A binder for this site on the DUF4142 domain-containing protein from Acetobacteraceae has to cover nonpolar side chains while accommodating the polar and charged groups among them. Two helical stretches of the target and the loop between them present F119, L122, Y123 and M130, interspersed with acids (E114, D117), histidines (H115, H121) and arginines (R129, R133). Every structure described here, and every effect on binding, comes from computation rather than experiment.

Target sequence: MTVSYLRLCLSAGLLAGLAACNAPDAPPAPALPSVASTYKLTTADAAFIQQIDEMDQTQIAIATLAATHSNSDVIKAFASTVQADHTTNQKAVAKIASDGNLTVAAKIDAADQEHVDSFSHLYGAAFDRMFLRDVVSTRTADLTKAITTAKASGGTADVKTLASDTDKMLTDHTSRAHDLMGDRTISHHAKHKRSR

Starting binder sequence: GAEAIRQARIRRIRFFLRVVNEAIRDVDAAARASDGTGAEERRVLRRDLLRSRRGLRRYLQQSLAE

The 66-residue minibinder meets the site with two helices. Helix 1 runs along the target's helical stretches, and helix 2 lies mainly against the loop from L122 to G124 and its flanks. Each variant makes one swap in the baseline, the best design up to that point, and is compared with it.

The R58Q swap in helix 2 is predicted to be tolerated. Neither arginine nor glutamine keeps a steady contact with the target, which probably explains why removing the charge matters little. The starting design remains the baseline.

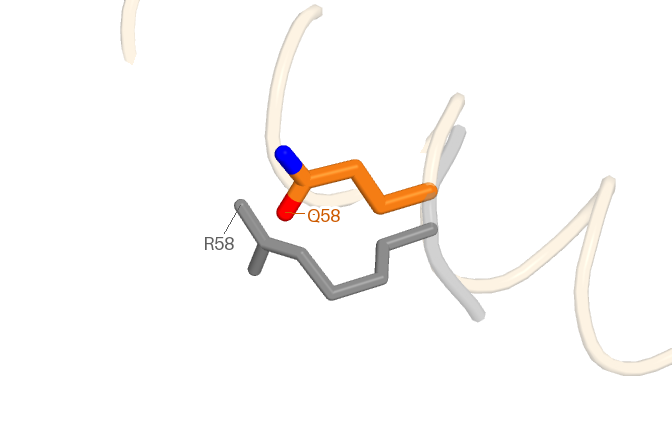
R58Q is shown with the old side chain in gray and the new in orange; target residues, blue in other close-ups, are too distant to be drawn. Throughout, dashed lines are the polar contacts of just the one model drawn; the discussion ignores those that don't recur across predictions.

R12E, in helix 1, is predicted to improve binding greatly. The arginine rests against target H115 and hydrogen-bonds to it, whereas glutamate makes both kinds of contact with S118 as well. A carboxylate may suit these hydrogen-bond partners better than the longer, positive side chain does. Shifts elsewhere could also contribute: binder V19, D48 and Y59 gain contact with target R129, Y123 and D117, respectively, while binder L49 leaves target A126. This variant becomes the baseline.

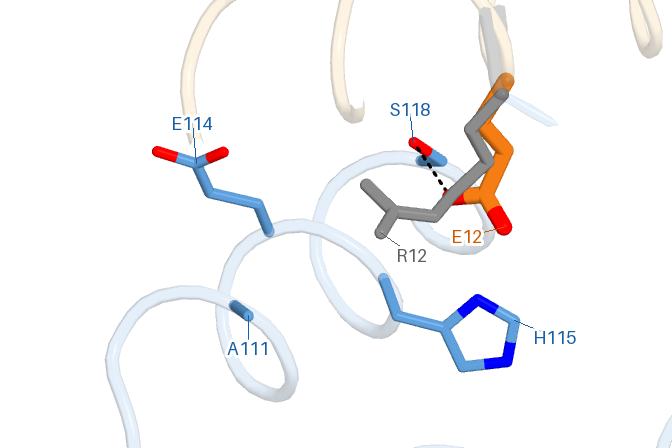
R12E is shown with target A111, E114, H115 and S118.

Further along helix 1, A23L is expected to enhance affinity. In the baseline the alanine has no lasting contact, but leucine reaches target A126, plausibly covering nonpolar surface that a methyl group leaves open. Binder L49 also returns to A126, and binder E22 forms a salt bridge with target R129. L23 is carried forward with E12 in the new baseline.

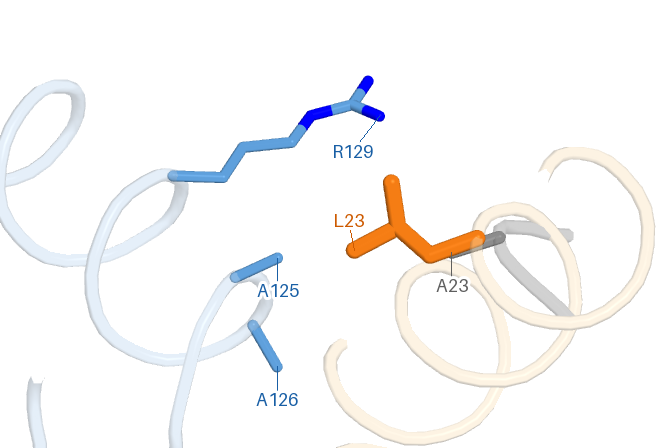
A23L is shown with target A125, A126 and R129.

With L45F in helix 2, predicted binding is essentially unchanged. Leucine only grazes target A125, while phenylalanine settles against it, as does binder L23 in this variant. The added contact brings no evident gain, and the baseline keeps leucine.

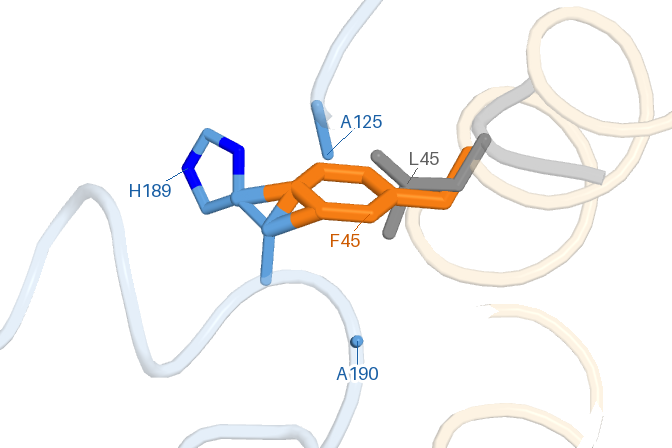
L45F is shown with target A125, H189 and A190.

The E12D variant is predicted to bind worse. Aspartate retains the hydrogen bond to target H115, but loses the one to S118 and no longer fits closely against either residue. Elsewhere, binder I5 gains contact with target A110, and binder E22 loses its salt bridge to target R129. Since the charge is the same, the reach of glutamate appears to matter, and E12 stays.

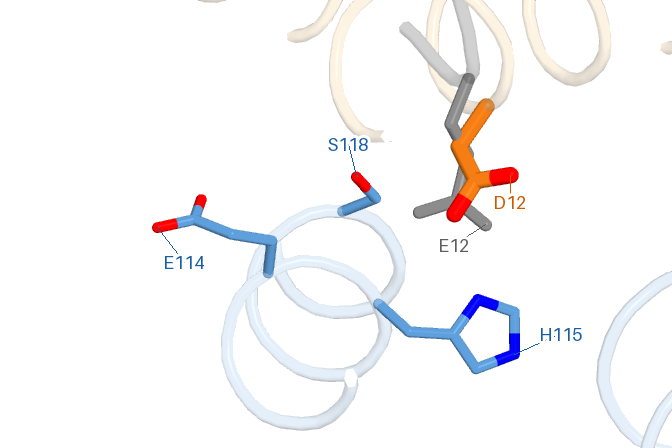
E12D is shown with target E114, H115 and S118.

G55Q, in helix 2, is predicted to be severely damaging. Glycine makes only glancing contact with target H121, whereas glutamine lies against H121 and Y123. These added contacts do not themselves explain the result, although a side chain here may crowd the helix as it approaches the target loop. Glycine is retained.

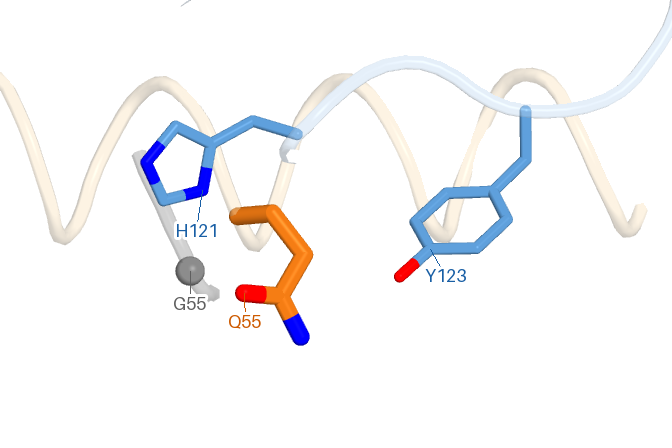
G55Q is shown with target H121 and Y123.

The charge reversal E22R in helix 1 is expected to reduce affinity. Glutamate pairs with target R129, and the swap replaces that salt bridge with neighboring positive charges. Lost attraction and added repulsion are the likely causes, and the baseline keeps E22.

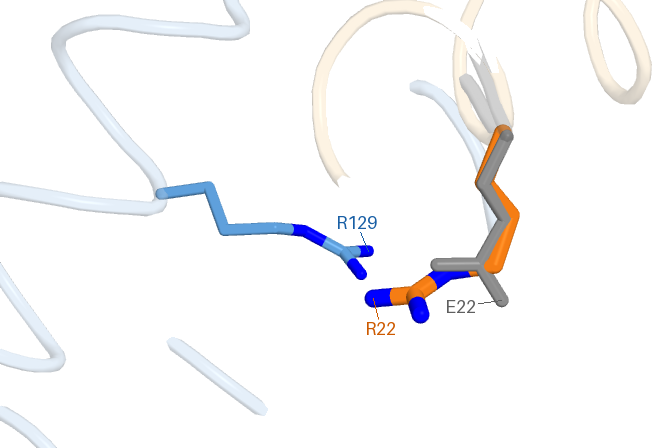
E22R is shown with target R129, with the old binder laid onto the new pose.

F16L is predicted to impair binding. From helix 1, phenylalanine nestles among target S118, F119, L122 and M130. Leucine no longer reaches F119, though it keeps the others, and binder E12 loses its hydrogen bond to target S118. The aromatic ring seems to fill this largely nonpolar patch more completely, and it is retained.

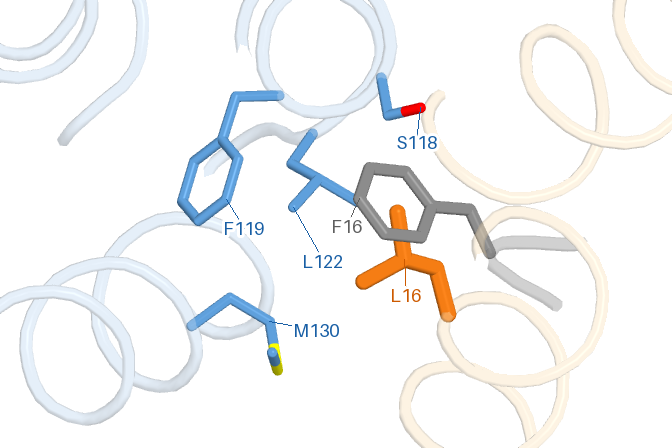
F16L is shown with target S118, F119, L122 and M130.

Toward the end of helix 2, Y59N is predicted to be damaging. Tyrosine lies across target D117 and H121. Asparagine stays against H121 and adds a hydrogen bond to it, but gives up D117. The new bond apparently does not compensate for the broad surface of the ring, so Y59 stays.

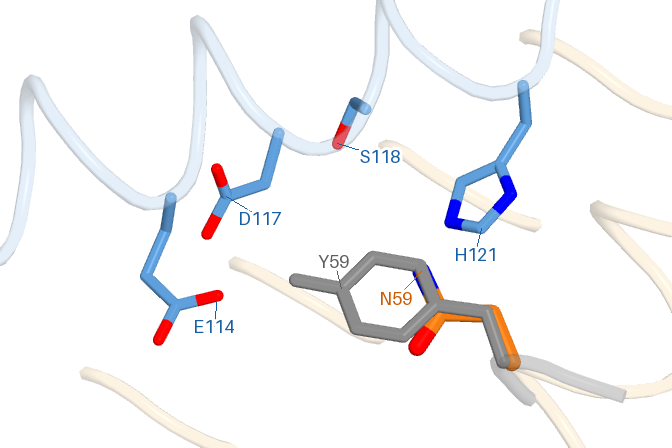
Y59N is shown with target E114, D117, S118 and H121.

D48A is expected to reduce affinity sharply. In helix 2, the aspartate hydrogen-bonds to target N71 and sits against Y123 and G124. With alanine, the binder cannot be placed reliably, so its contacts are unknown. A methyl group cannot make that hydrogen bond, which suggests that the swap removes a polar anchor. D48 is kept.

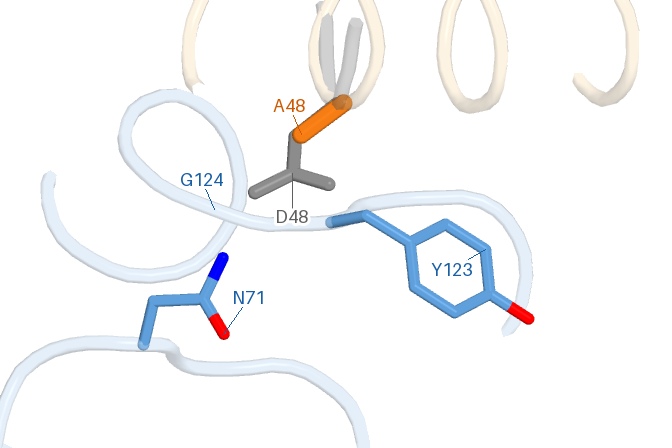
D48A is shown with target N71, Y123 and G124, with the variant laid onto the earlier design's pose.

Near the start of helix 1, R9K is predicted to be tolerated. Lysine still touches target E114 but lacks the salt bridge that arginine forms with it. That ion pair may contribute little because it lies toward the edge of the site, where water can compete. The baseline retains R9.

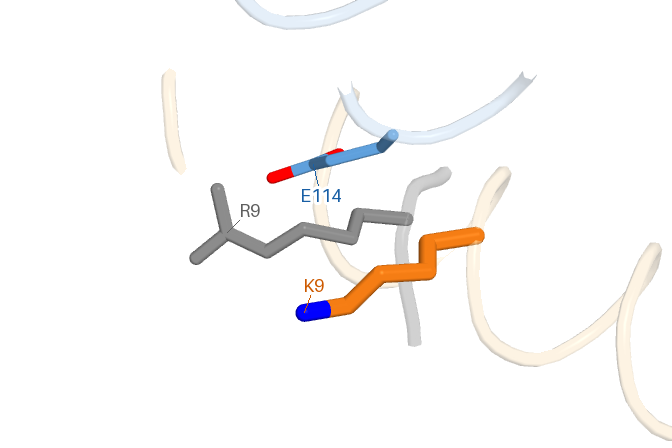
R9K is shown with target E114.

The V19Y variant is predicted to bind worse. Both side chains extend from helix 1 to target R129 and M130, so the larger one gains no partner, and the salt bridge from binder E22 to R129 disappears. Tyrosine may disturb the placement of that arginine. Valine stays in the baseline.

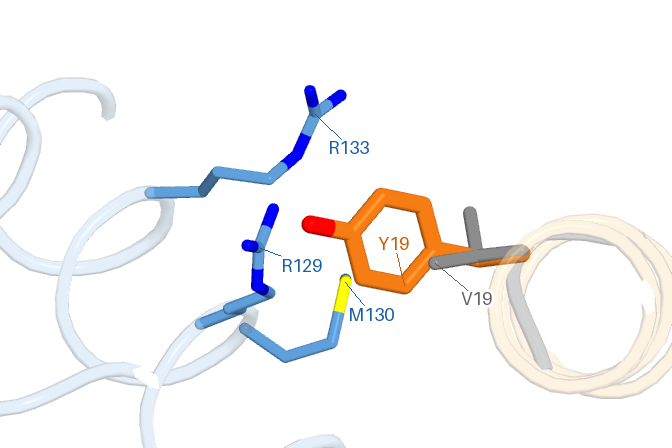
V19Y is shown with target R129, M130 and R133, with the old binder laid onto the new pose.

S52Y, in helix 2, is predicted to impair binding severely. Serine tucks against target L122 and hydrogen-bonds to the backbone of Y123. No dependable arrangement of the complex emerges with tyrosine. Its ring is probably too large for a position so near the target's main chain, and the swap is not kept.

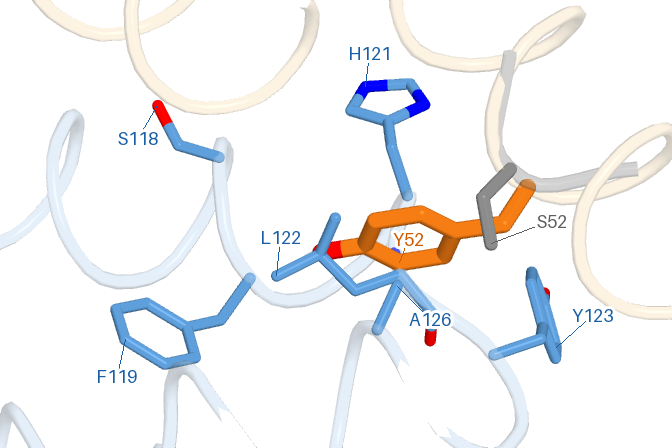
S52Y is shown with target residues including H121, L122 and Y123, with the variant laid onto the earlier design's pose.

With V20Y in helix 1, the design is predicted to bind much worse. Valine only brushes target L122 and A126, and the tyrosine variant has no trustworthy placement from which to read contacts. Light contact need not imply spare room, and the ring may collide with the target or the binder's other helix. V20 is retained.

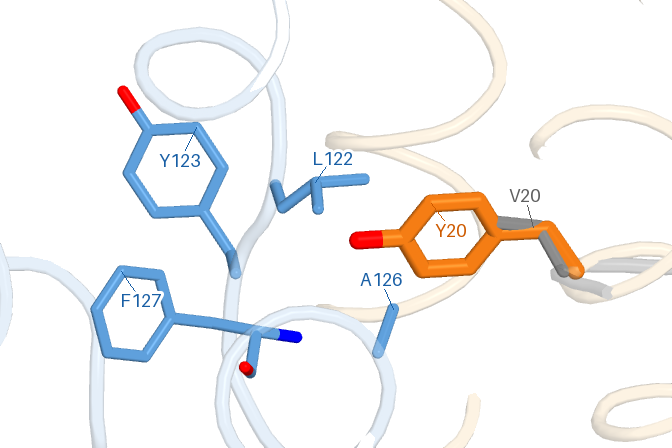
V20Y is shown with target L122, Y123, A126 and F127, with the variant laid onto the earlier design's pose.

S52I is expected to reduce affinity greatly. Serine's contact with target L122 and its hydrogen bond to the Y123 backbone are lost, and the binder is modelled in a different placement, with isoleucine against target L15. Isoleucine lacks a hydroxyl, and tyrosine carries one on a much larger side chain, so together the variants suggest a need for small size, probably with hydrogen bonding. S52 stays.

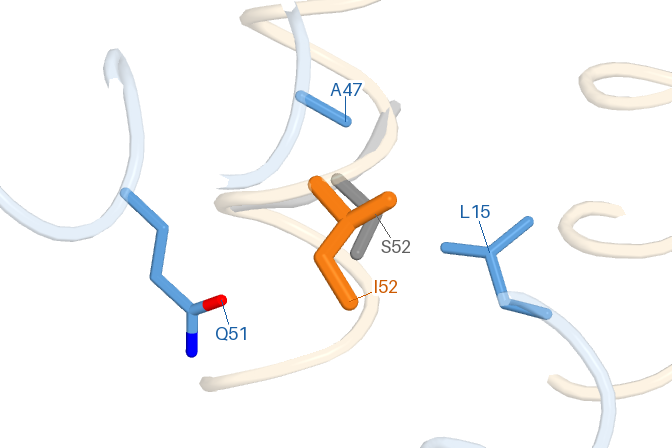
S52I is shown with target L15, A47 and Q51, with the old binder laid onto the new pose.

One turn along helix 2, L56T is predicted to impair binding. Leucine rests against target H121 and L122, which threonine scarcely reaches. The shorter, more polar side chain probably leaves this surface poorly covered, and leucine is kept.

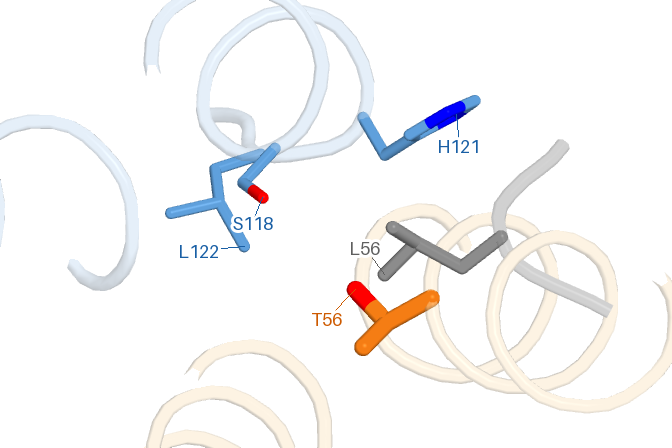
L56T is shown with target S118, H121 and L122.

The best design overall carries R12E and A23L. It is predicted to bind far better than the starting design, and its interface is modelled with confidence.

Final binder sequence: GAEAIRQARIREIRFFLRVVNELIRDVDAAARASDGTGAEERRVLRRDLLRSRRGLRRYLQQSLAE

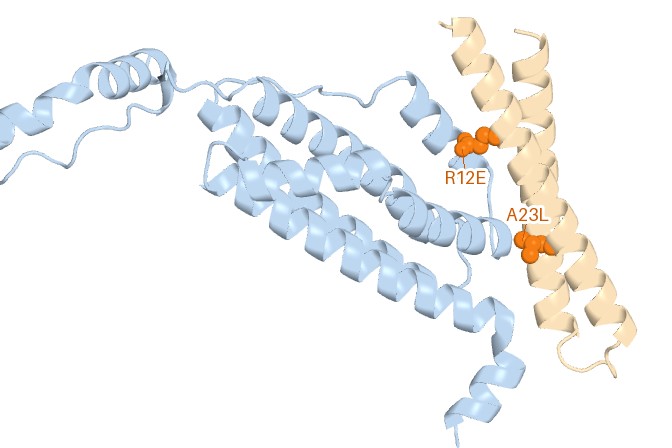
The whole final complex is shown with the target in pale blue, the binder in pale orange and the side chains changed by R12E and A23L as orange spheres.

On binder helix 1, the predictions favor a nonpolar center flanked by acids. An aromatic F16 covers target F119, L122 and M130, a compact V19 meets target R129 and M130, and leucine at position 23 reaches target A126. Glutamate is preferred to arginine or aspartate at binder position 12, where it spans target H115 and S118, and to arginine at position 22, opposite target R129.

On helix 2, the predictions favor short polar side chains at the target's loops, with binder D48 bonding to target N71 and binder S52 to the backbone of target Y123. The larger binder residues L56 and Y59 cover the surface around target H121. Binder positions 9, 45 and 58 tolerate the swaps tried, whereas the smaller replacements at 16, 56 and 59 are disfavored. The changes most worth avoiding, given their large predicted cost to binding, are removing the carboxylate at binder position 48 and adding bulk at positions 20, 52 or 55.